A nanobody against a DUF7661 protein

The starting design is a 119-residue nanobody modelled against a DUF7661 domain-containing protein from Gammaproteobacteria.

Target: MRLFFNVFGNKMSVERKGEEWLLYQESDTSIRRRVYDIYIPSDIDCDQLAQYLADMYHENATERFSSVEKIKP

Starting nanobody: QVKLQESGGGLVQPGGSLRLSCASSVPIFDFIWMGWYRQAPGKQRELVAGISRSGSTYYADSVKGRFTISRDDAKNTVFLQMNSLTTEDTAVYYCNAHRVIIDPYVAYWGQGTQVTVSS

In silico complex, binder last:
Amino acid sequence: MRLFFNVFGNKMSVERKGEEWLLYQESDTSIRRRVYDIYIPSDIDCDQLAQYLADMYHENATERFSSVEKIKP
Amino acid sequence: QVKLQESGGGLVQPGGSLRLSCASSVPIFDFIWMGWYRQAPGKQRELVAGISRSGSTYYADSVKGRFTISRDDAKNTVFLQMNSLTTEDTAVYYCNAHRVIIDPYVAYWGQGTQVTVSS
């Protein structure tokens, strides 16, 4: 299962693998990159992921991009 | 070898406060994430609060507004300030940390500290 988010203007994805959430930086022009600067506990449900990413990246918020939104791939 | 040691648990009356500490044998800046879990008798372990290397925080809904996680990198310690305690907060509290080495995450756990809220 893989979910996509607009994280304050950055396209990212979260993938469930066993008991872990894997975080990636998406790119329109190159291969996605695994991101290790935050950890997503397995206890975070799918419907809480947008809010969790908003909490963890809150300093990236801008006037143009003020929230984290779940998006289509 | 990485060692996490919890302290600060004990017996407290409802409405009271406790401050838990988790001391690390290595610099806590080495961990990408540290957190507190708790487990009450007969229940599954649950995430209570977490803090990232940069200081961003997460709280379970059941503790928001009452608990505060913080870190002191100079002391290699993460804290959980617990206010307005109720009997529902009675549990063993565990410190947890995750470290990125070249290719897998490595998780570390403390042995736990008992918190009992009872009149």
């Amino acid at each position: 299962m893989r979910l996509f988010f607009n994280v304050f203007g950055n396209k990212m994805s979260v993938e469930r693998k066993g008991e872990e959430w894997l975080l990636y930086q998406e790119s329109d022009t190159s291969i996605r990159r695994r991101v290790y600067d935050i950890y997503i506990p397995s206890d975070i449900d799918c419907d809480q992921l947008a809010q969790y990413l908003a909490d963890m990246y809150h300093e990236n918020a801008t006037e143009r991009f003020s929230s984290v939104e779940k998006i289509k791939p | 070898q990485v060692k996490l040691q919890e302290s600060g648990g004990g017996l407290v009356q409802p409405g009271g406060s406790l401050r838990l500490s988790c001391a690390s044998s290595v610099p806590i800046f080495d961990f990408i994430w540290m957190g507190w879990y708790r487990q009450a008798p007969g229940k599954q372990r649950e995430l209570v609060a977490g803090i990232s290397r940069s200081g961003s925080t997460y709280y379970a809904d059941s503790v928001k507004g009452r608990f505060t996680i913080s870190r002191d990198d100079a002391k290699n310690t993460v804290f959980l300030q617990m206010n307005s305690l109720t009997t529902e907060d009675t549990a063993v509290y565990y410190c947890n940390a995750h470290r990125v080495i070249i290719d897998p995450y490595v998780a570390y756990w403390g042995q736990g500290t008992q918190v009992t809220v009872s009149s």

All structures and binding effects here are computed, and none comes from experiment. Numbering is sequential along each chain rather than by an antibody scheme.

The nanobody sits across a target loop and a nearby helix. Its W33 (CDR1) and H98, V100 and Y105 (CDR3) cover the loop at target Y36, Y39 and P41, with framework L47 and Y37 against target P41 and D43. From CDR2, S56 and Y58 reach target I44 and the helical Y52 and M56. Substitutions are always in the nanobody, each made on the current lead.

Step 1. S56->D + Y58->R + Y105->F changes the residues touching target M56, I44 and Y52, and Y39, respectively. Predicted affinity decreases sharply, and the variant has no reliable pose. Two new charges beside largely hydrophobic partners are a plausible cause, though the three effects cannot be separated.

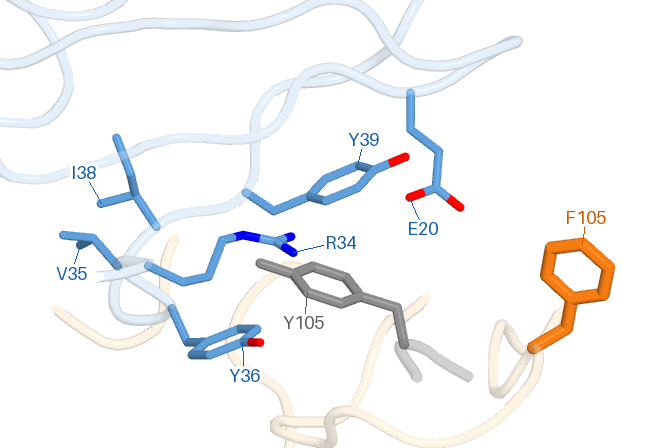
Y105->F overlaid on the earlier pose near target Y36 and Y39, with the old side chain gray, the new orange and target residues blue. Throughout, dashed lines are the polar contacts of just the one model drawn; the text follows the consensus of the predictions, so the two can differ.

Step 2. In W33->F + Y58->W + H98->V, the tryptophan being replaced lies on target Y39 and P41, the tyrosine lies on I44 and Y52, and the histidine hydrogen-bonds to Y39. The combination is predicted to be advantageous and becomes the current lead. F33 adds target M56, W58 extends to target D55, and V98 rests on target Y39 without a hydrogen bond. Broader packing may explain the shared gain.

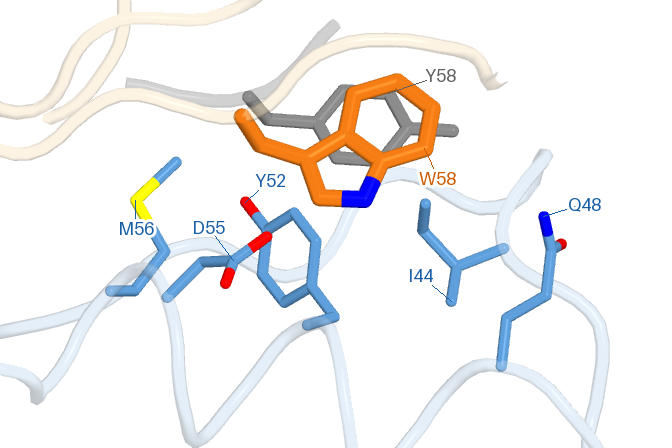
Y58->W beside target I44, Y52 and D55.

Step 3. V98->Y swaps the small side chain on target Y39 for a large one. The modelled interaction gets weaker. Y98 forms a hydrogen bond to that tyrosine, but binder F33 loses target M56, so the added bulk may disturb neighboring packing more than the bond repays.

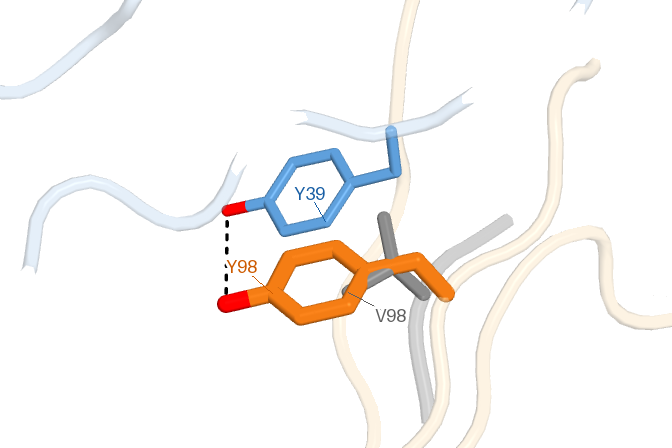
V98->Y beside target Y39.

Step 4. G50->A + T57->W + W58->F alters CDR2, where G50 grazes target M56, T57 grazes D55 and M56, and W58 covers I44, Y52 and D55. This variant is expected to be a weaker binder. F58 keeps the same partners, W57 remains peripheral, and both A50 and F33 lose target M56. Poorer fit around that methionine may be responsible.

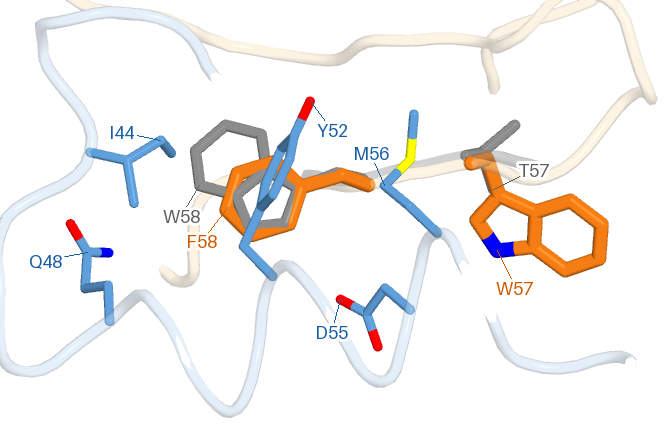
W58->F and T57->W near target I44, Y52, D55 and M56.

Step 5. F33->W + W58->Y + V98->R restores two starting aromatics and replaces the valine on target Y39. Predicted affinity decreases. The contacts from binder 33 to target M56 and from binder 58 to target D55 disappear. R98 hydrogen-bonds to target Y39, and Y105 to the target backbone at Y36 and I38, but these bonds apparently do not compensate.

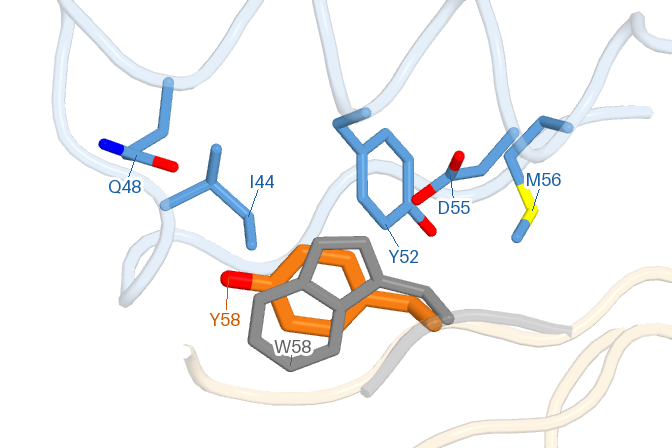
W58->Y beside target I44, Y52 and D55.

Step 6. I28->V shortens a CDR1 residue with no persistent target contact. It is predicted to be tolerated, with essentially no change, and is not kept. The valine is equally uninvolved.

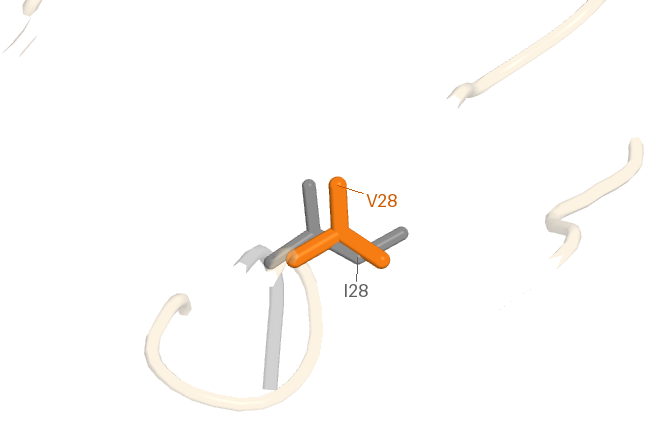
I28->V, with no target residue close enough to draw.

Step 7. I32->V + F33->W + W58->Y repeats the two aromatic reversions and trims a CDR1 isoleucine lying on target Y39. Predicted affinity holds level, so the lead stays. V32 only brushes the target loop, W33 reaches target Y52 and M56 as well, and Y58 gives up target D55. The contrast with step 5 suggests that valine suits binder position 98 better than arginine, although position 32 also differs.

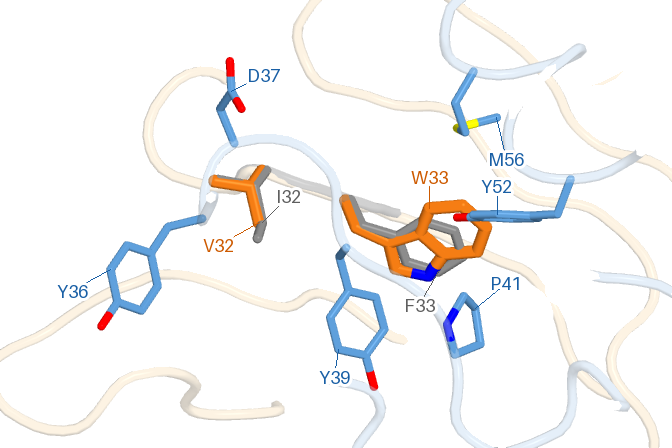
F33->W and I32->V near target Y39, P41, Y52 and M56.

Step 8. I32->T + W58->F + Y105->F changes two residues on target Y39 and the tryptophan on the helix, and removes binder Y105's hydrogen bond to target R34. The set is predicted to be tolerated, without gain, and is dropped. The nanobody docks differently: T32 hydrogen-bonds to target D43, F105 meets target D55, and F58 has no lasting contact. This says little about the original pose.

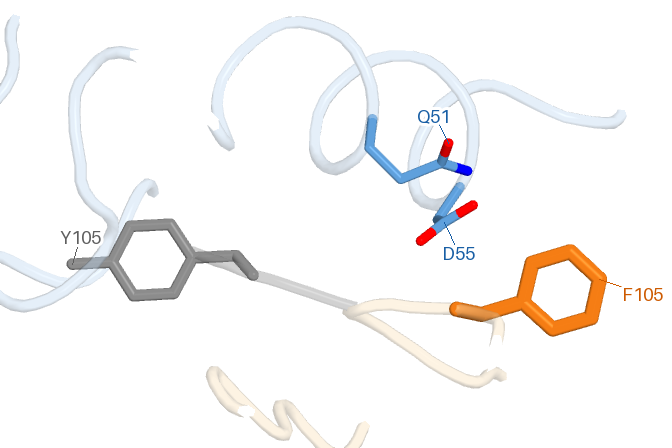
Y105->F near target Q51 and D55, with the old binder overlaid on the new pose.

Step 9. I32->F + V98->D + Y105->L replaces three side chains that all rest on target Y39. This is predicted to be severely damaging, and no dependable pose emerges. A carboxylate against the ring, extra bulk at binder 32 and the loss of aromatic Y105 could each contribute.

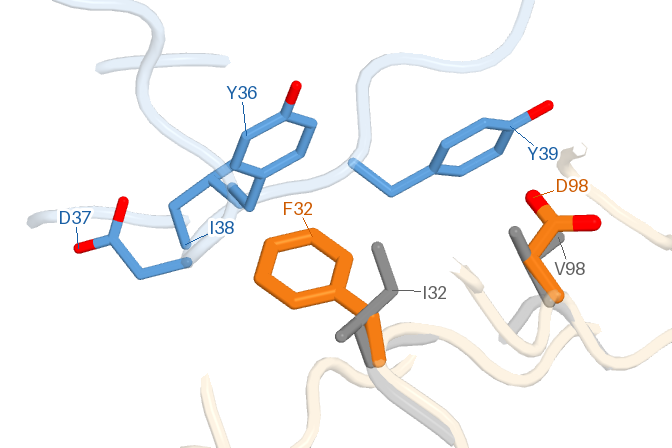
I32->F and V98->D overlaid on the earlier pose near target Y36, D37, I38 and Y39.

Step 10. W58->H + V98->I + Y105->V changes the residue covering target I44, Y52 and D55 and two that cover Y39. The modelled interaction is about as strong as before, and the lead stands. The pose is different, however: binder H58 now meets target Y39, while I98 and V105 move to target Y52. These are therefore not like-for-like replacements.

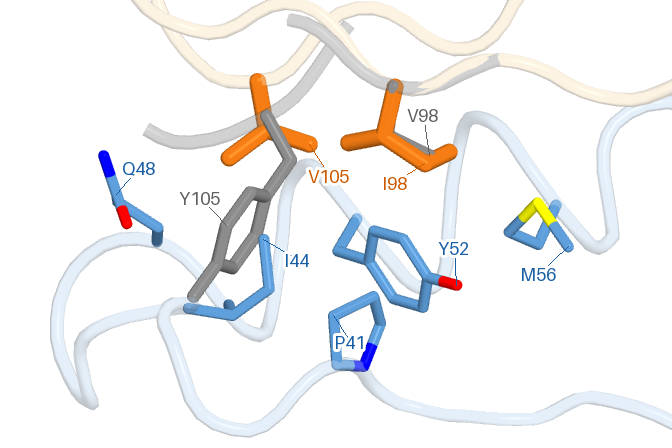
Y105->V and V98->I near target I44, Q48 and Y52, with the old binder overlaid on the new pose.

Step 11. T57->K puts a positive charge at a position that only skims target D55 and M56. Predicted affinity is essentially unchanged, and threonine stays. The lysine remains marginal, forming no salt bridge with the aspartate.

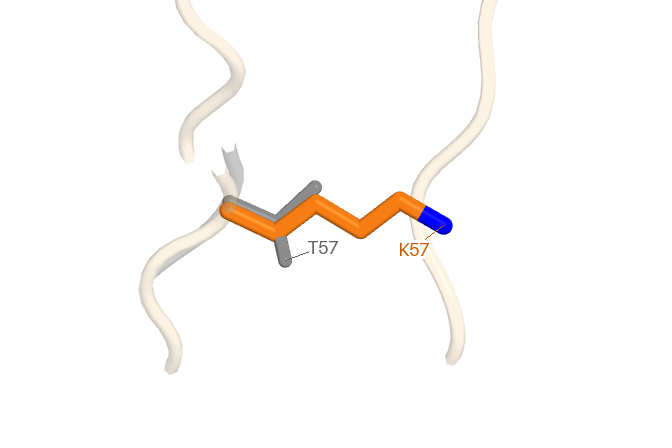
T57->K, with no target residue close enough to draw.

Step 12. D30->S + I32->V + S56->P involves a noncontacting CDR1 aspartate, the isoleucine on target Y39, and a serine hydrogen-bonded to target H58 and the M56 backbone. The variant is expected to be a stronger binder and becomes the current lead. The pose shifts, with P56 nestling against target M56 and H58 while F33 leaves M56. S30 makes no steady contact and V32 only light ones. Proline may stiffen CDR2 and supply useful nonpolar surface, but its contribution is not isolated.

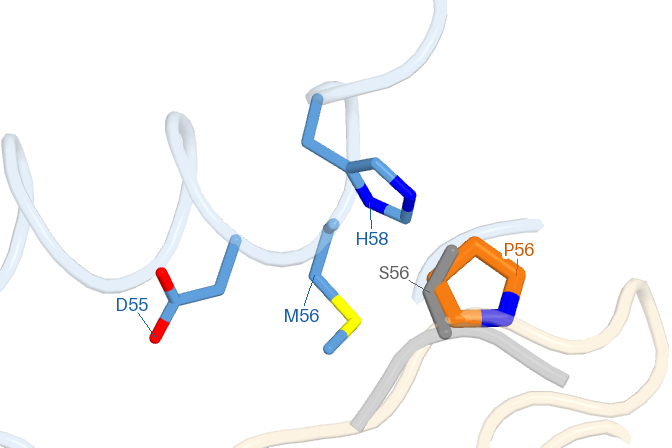
S56->P beside target D55, M56 and H58.

Step 13. F33->L removes the aromatic ring lying on target Y39 and P41. The modelled interaction gets much weaker. Leucine touches the same two residues, but the pose shifts and binder W58 comes onto target Y39. Since phenylalanine and tryptophan both serve here, a flat ring probably seats this loop in a way leucine cannot.

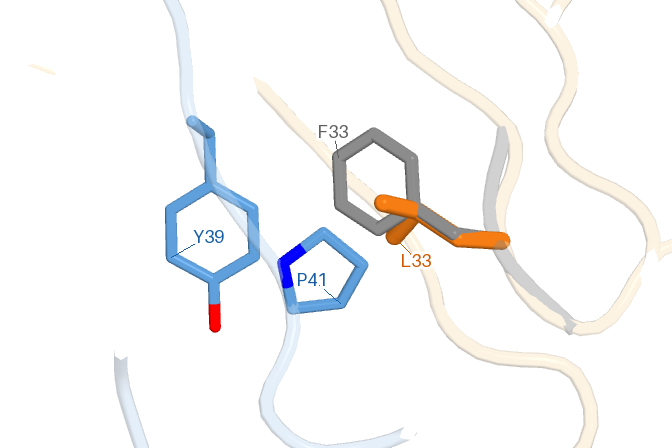
F33->L near target Y39 and P41, with the old binder overlaid on the new pose.

Step 14. I102->S makes a CDR3 residue polar at a position without steady target contact. Predicted affinity increases, and the substitution is carried forward. Serine makes no lasting contact either, so contacts do not explain the gain; an effect on CDR3 conformation is possible.

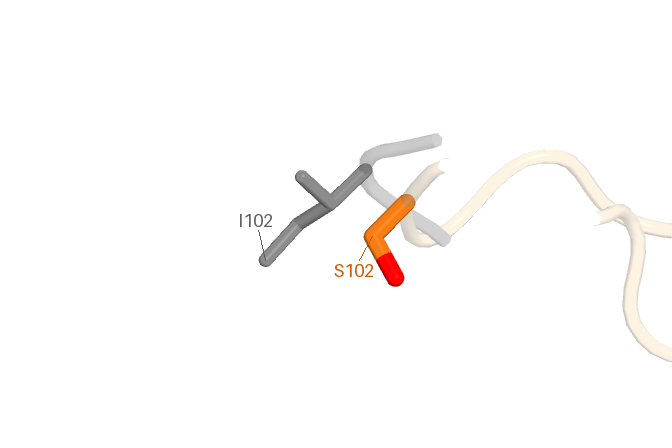
I102->S, with no target residue close enough to draw.

Step 15. P56->S + W58->Y + Y105->H reverts both CDR2 residues on the target helix and replaces the tyrosine on target Y36 and Y39. Together they are predicted to be damaging. H105 gains hydrogen bonds to target E20, and S56 regains its bond to the target M56 backbone. However, binder F33 and L47 both lose target P41, and CDR2 loses target D55 and H58, which probably outweighs the new contacts.

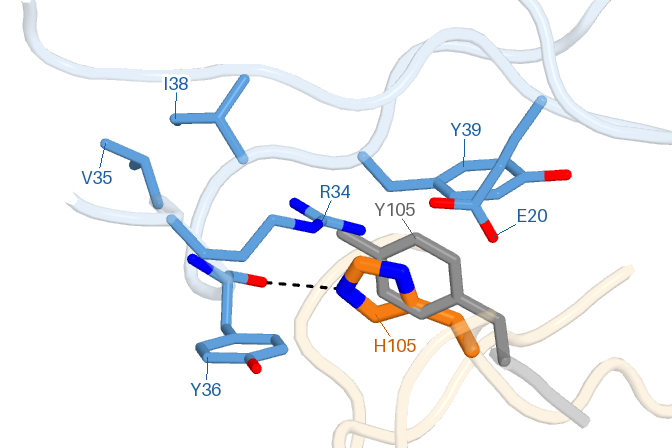
Y105->H near target E20, Y36 and Y39.

Step 16. T57->I replaces the hydroxyl-bearing residue at the fringe of target D55 and M56 with a hydrophobic one. The result is expected to be a weaker binder. Isoleucine touches both just as lightly, so the contacts leave the loss unexplained.

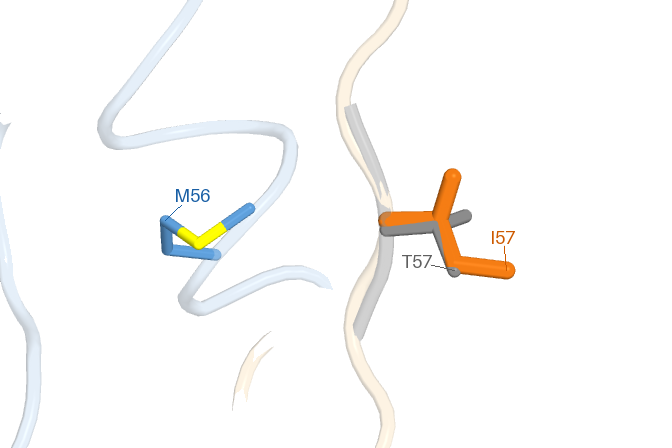
T57->I near target M56.

Step 17. I28->V revisits the noncontacting CDR1 position in the current lead. Predicted affinity stays about the same, and isoleucine is retained. Valine again has no steady target partner.

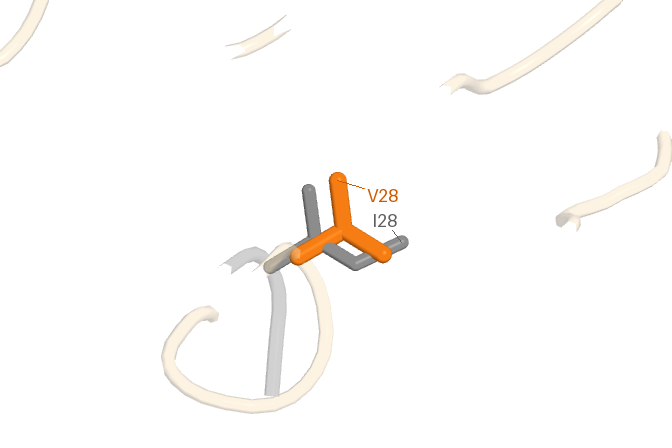
I28->V, with no target residue close enough to draw.

The best design is the one from step 14, carrying D30->S + I32->V + W33->F + S56->P + Y58->W + H98->V + I102->S. Its predicted affinity is far higher than at the start, and its interface is modelled with confidence.

Final nanobody: QVKLQESGGGLVQPGGSLRLSCASSVPIFSFVFMGWYRQAPGKQRELVAGISRSGPTWYADSVKGRFTISRDDAKNTVFLQMNSLTTEDTAVYYCNAVRVISDPYVAYWGQGTQVTVSS

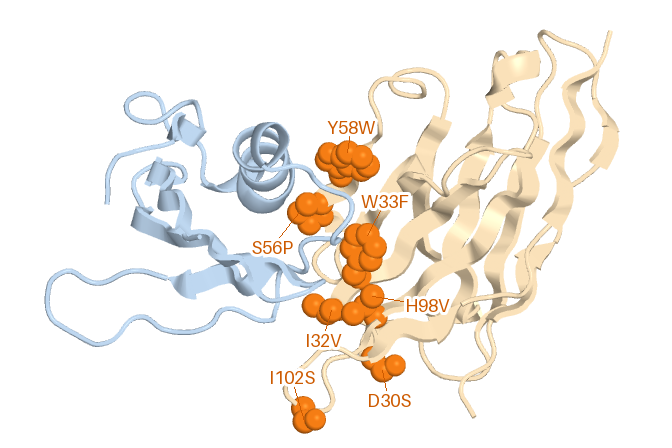
The final complex, with the target pale blue, the binder pale orange and side chains that differ from the start as orange spheres.

The predictions favor close, largely nonpolar packing on two patches of this target. On the loop, target Y39 and P41 want an aromatic at binder 33, supported by L47 on the proline and a compact valine at binder 98 on the tyrosine. Binder V100 and Y105 cover target Y36, and D103 adds a hydrogen bond to it and a salt bridge to target R34, though V100 and D103 are never varied. On the helical side, the favored pairing is binder W58 across target I44, Y52 and D55 with binder P56 against target M56 and H58, each introduced alongside other substitutions. Away from the contacts, serine is preferred to isoleucine at binder 102.

The models argue against leucine at binder 33, tyrosine at 98 and isoleucine at 57 and, less certainly, against charges at 56, 58 or 98. In these predictions, extra hydrogen bonds do not make up for disturbed packing.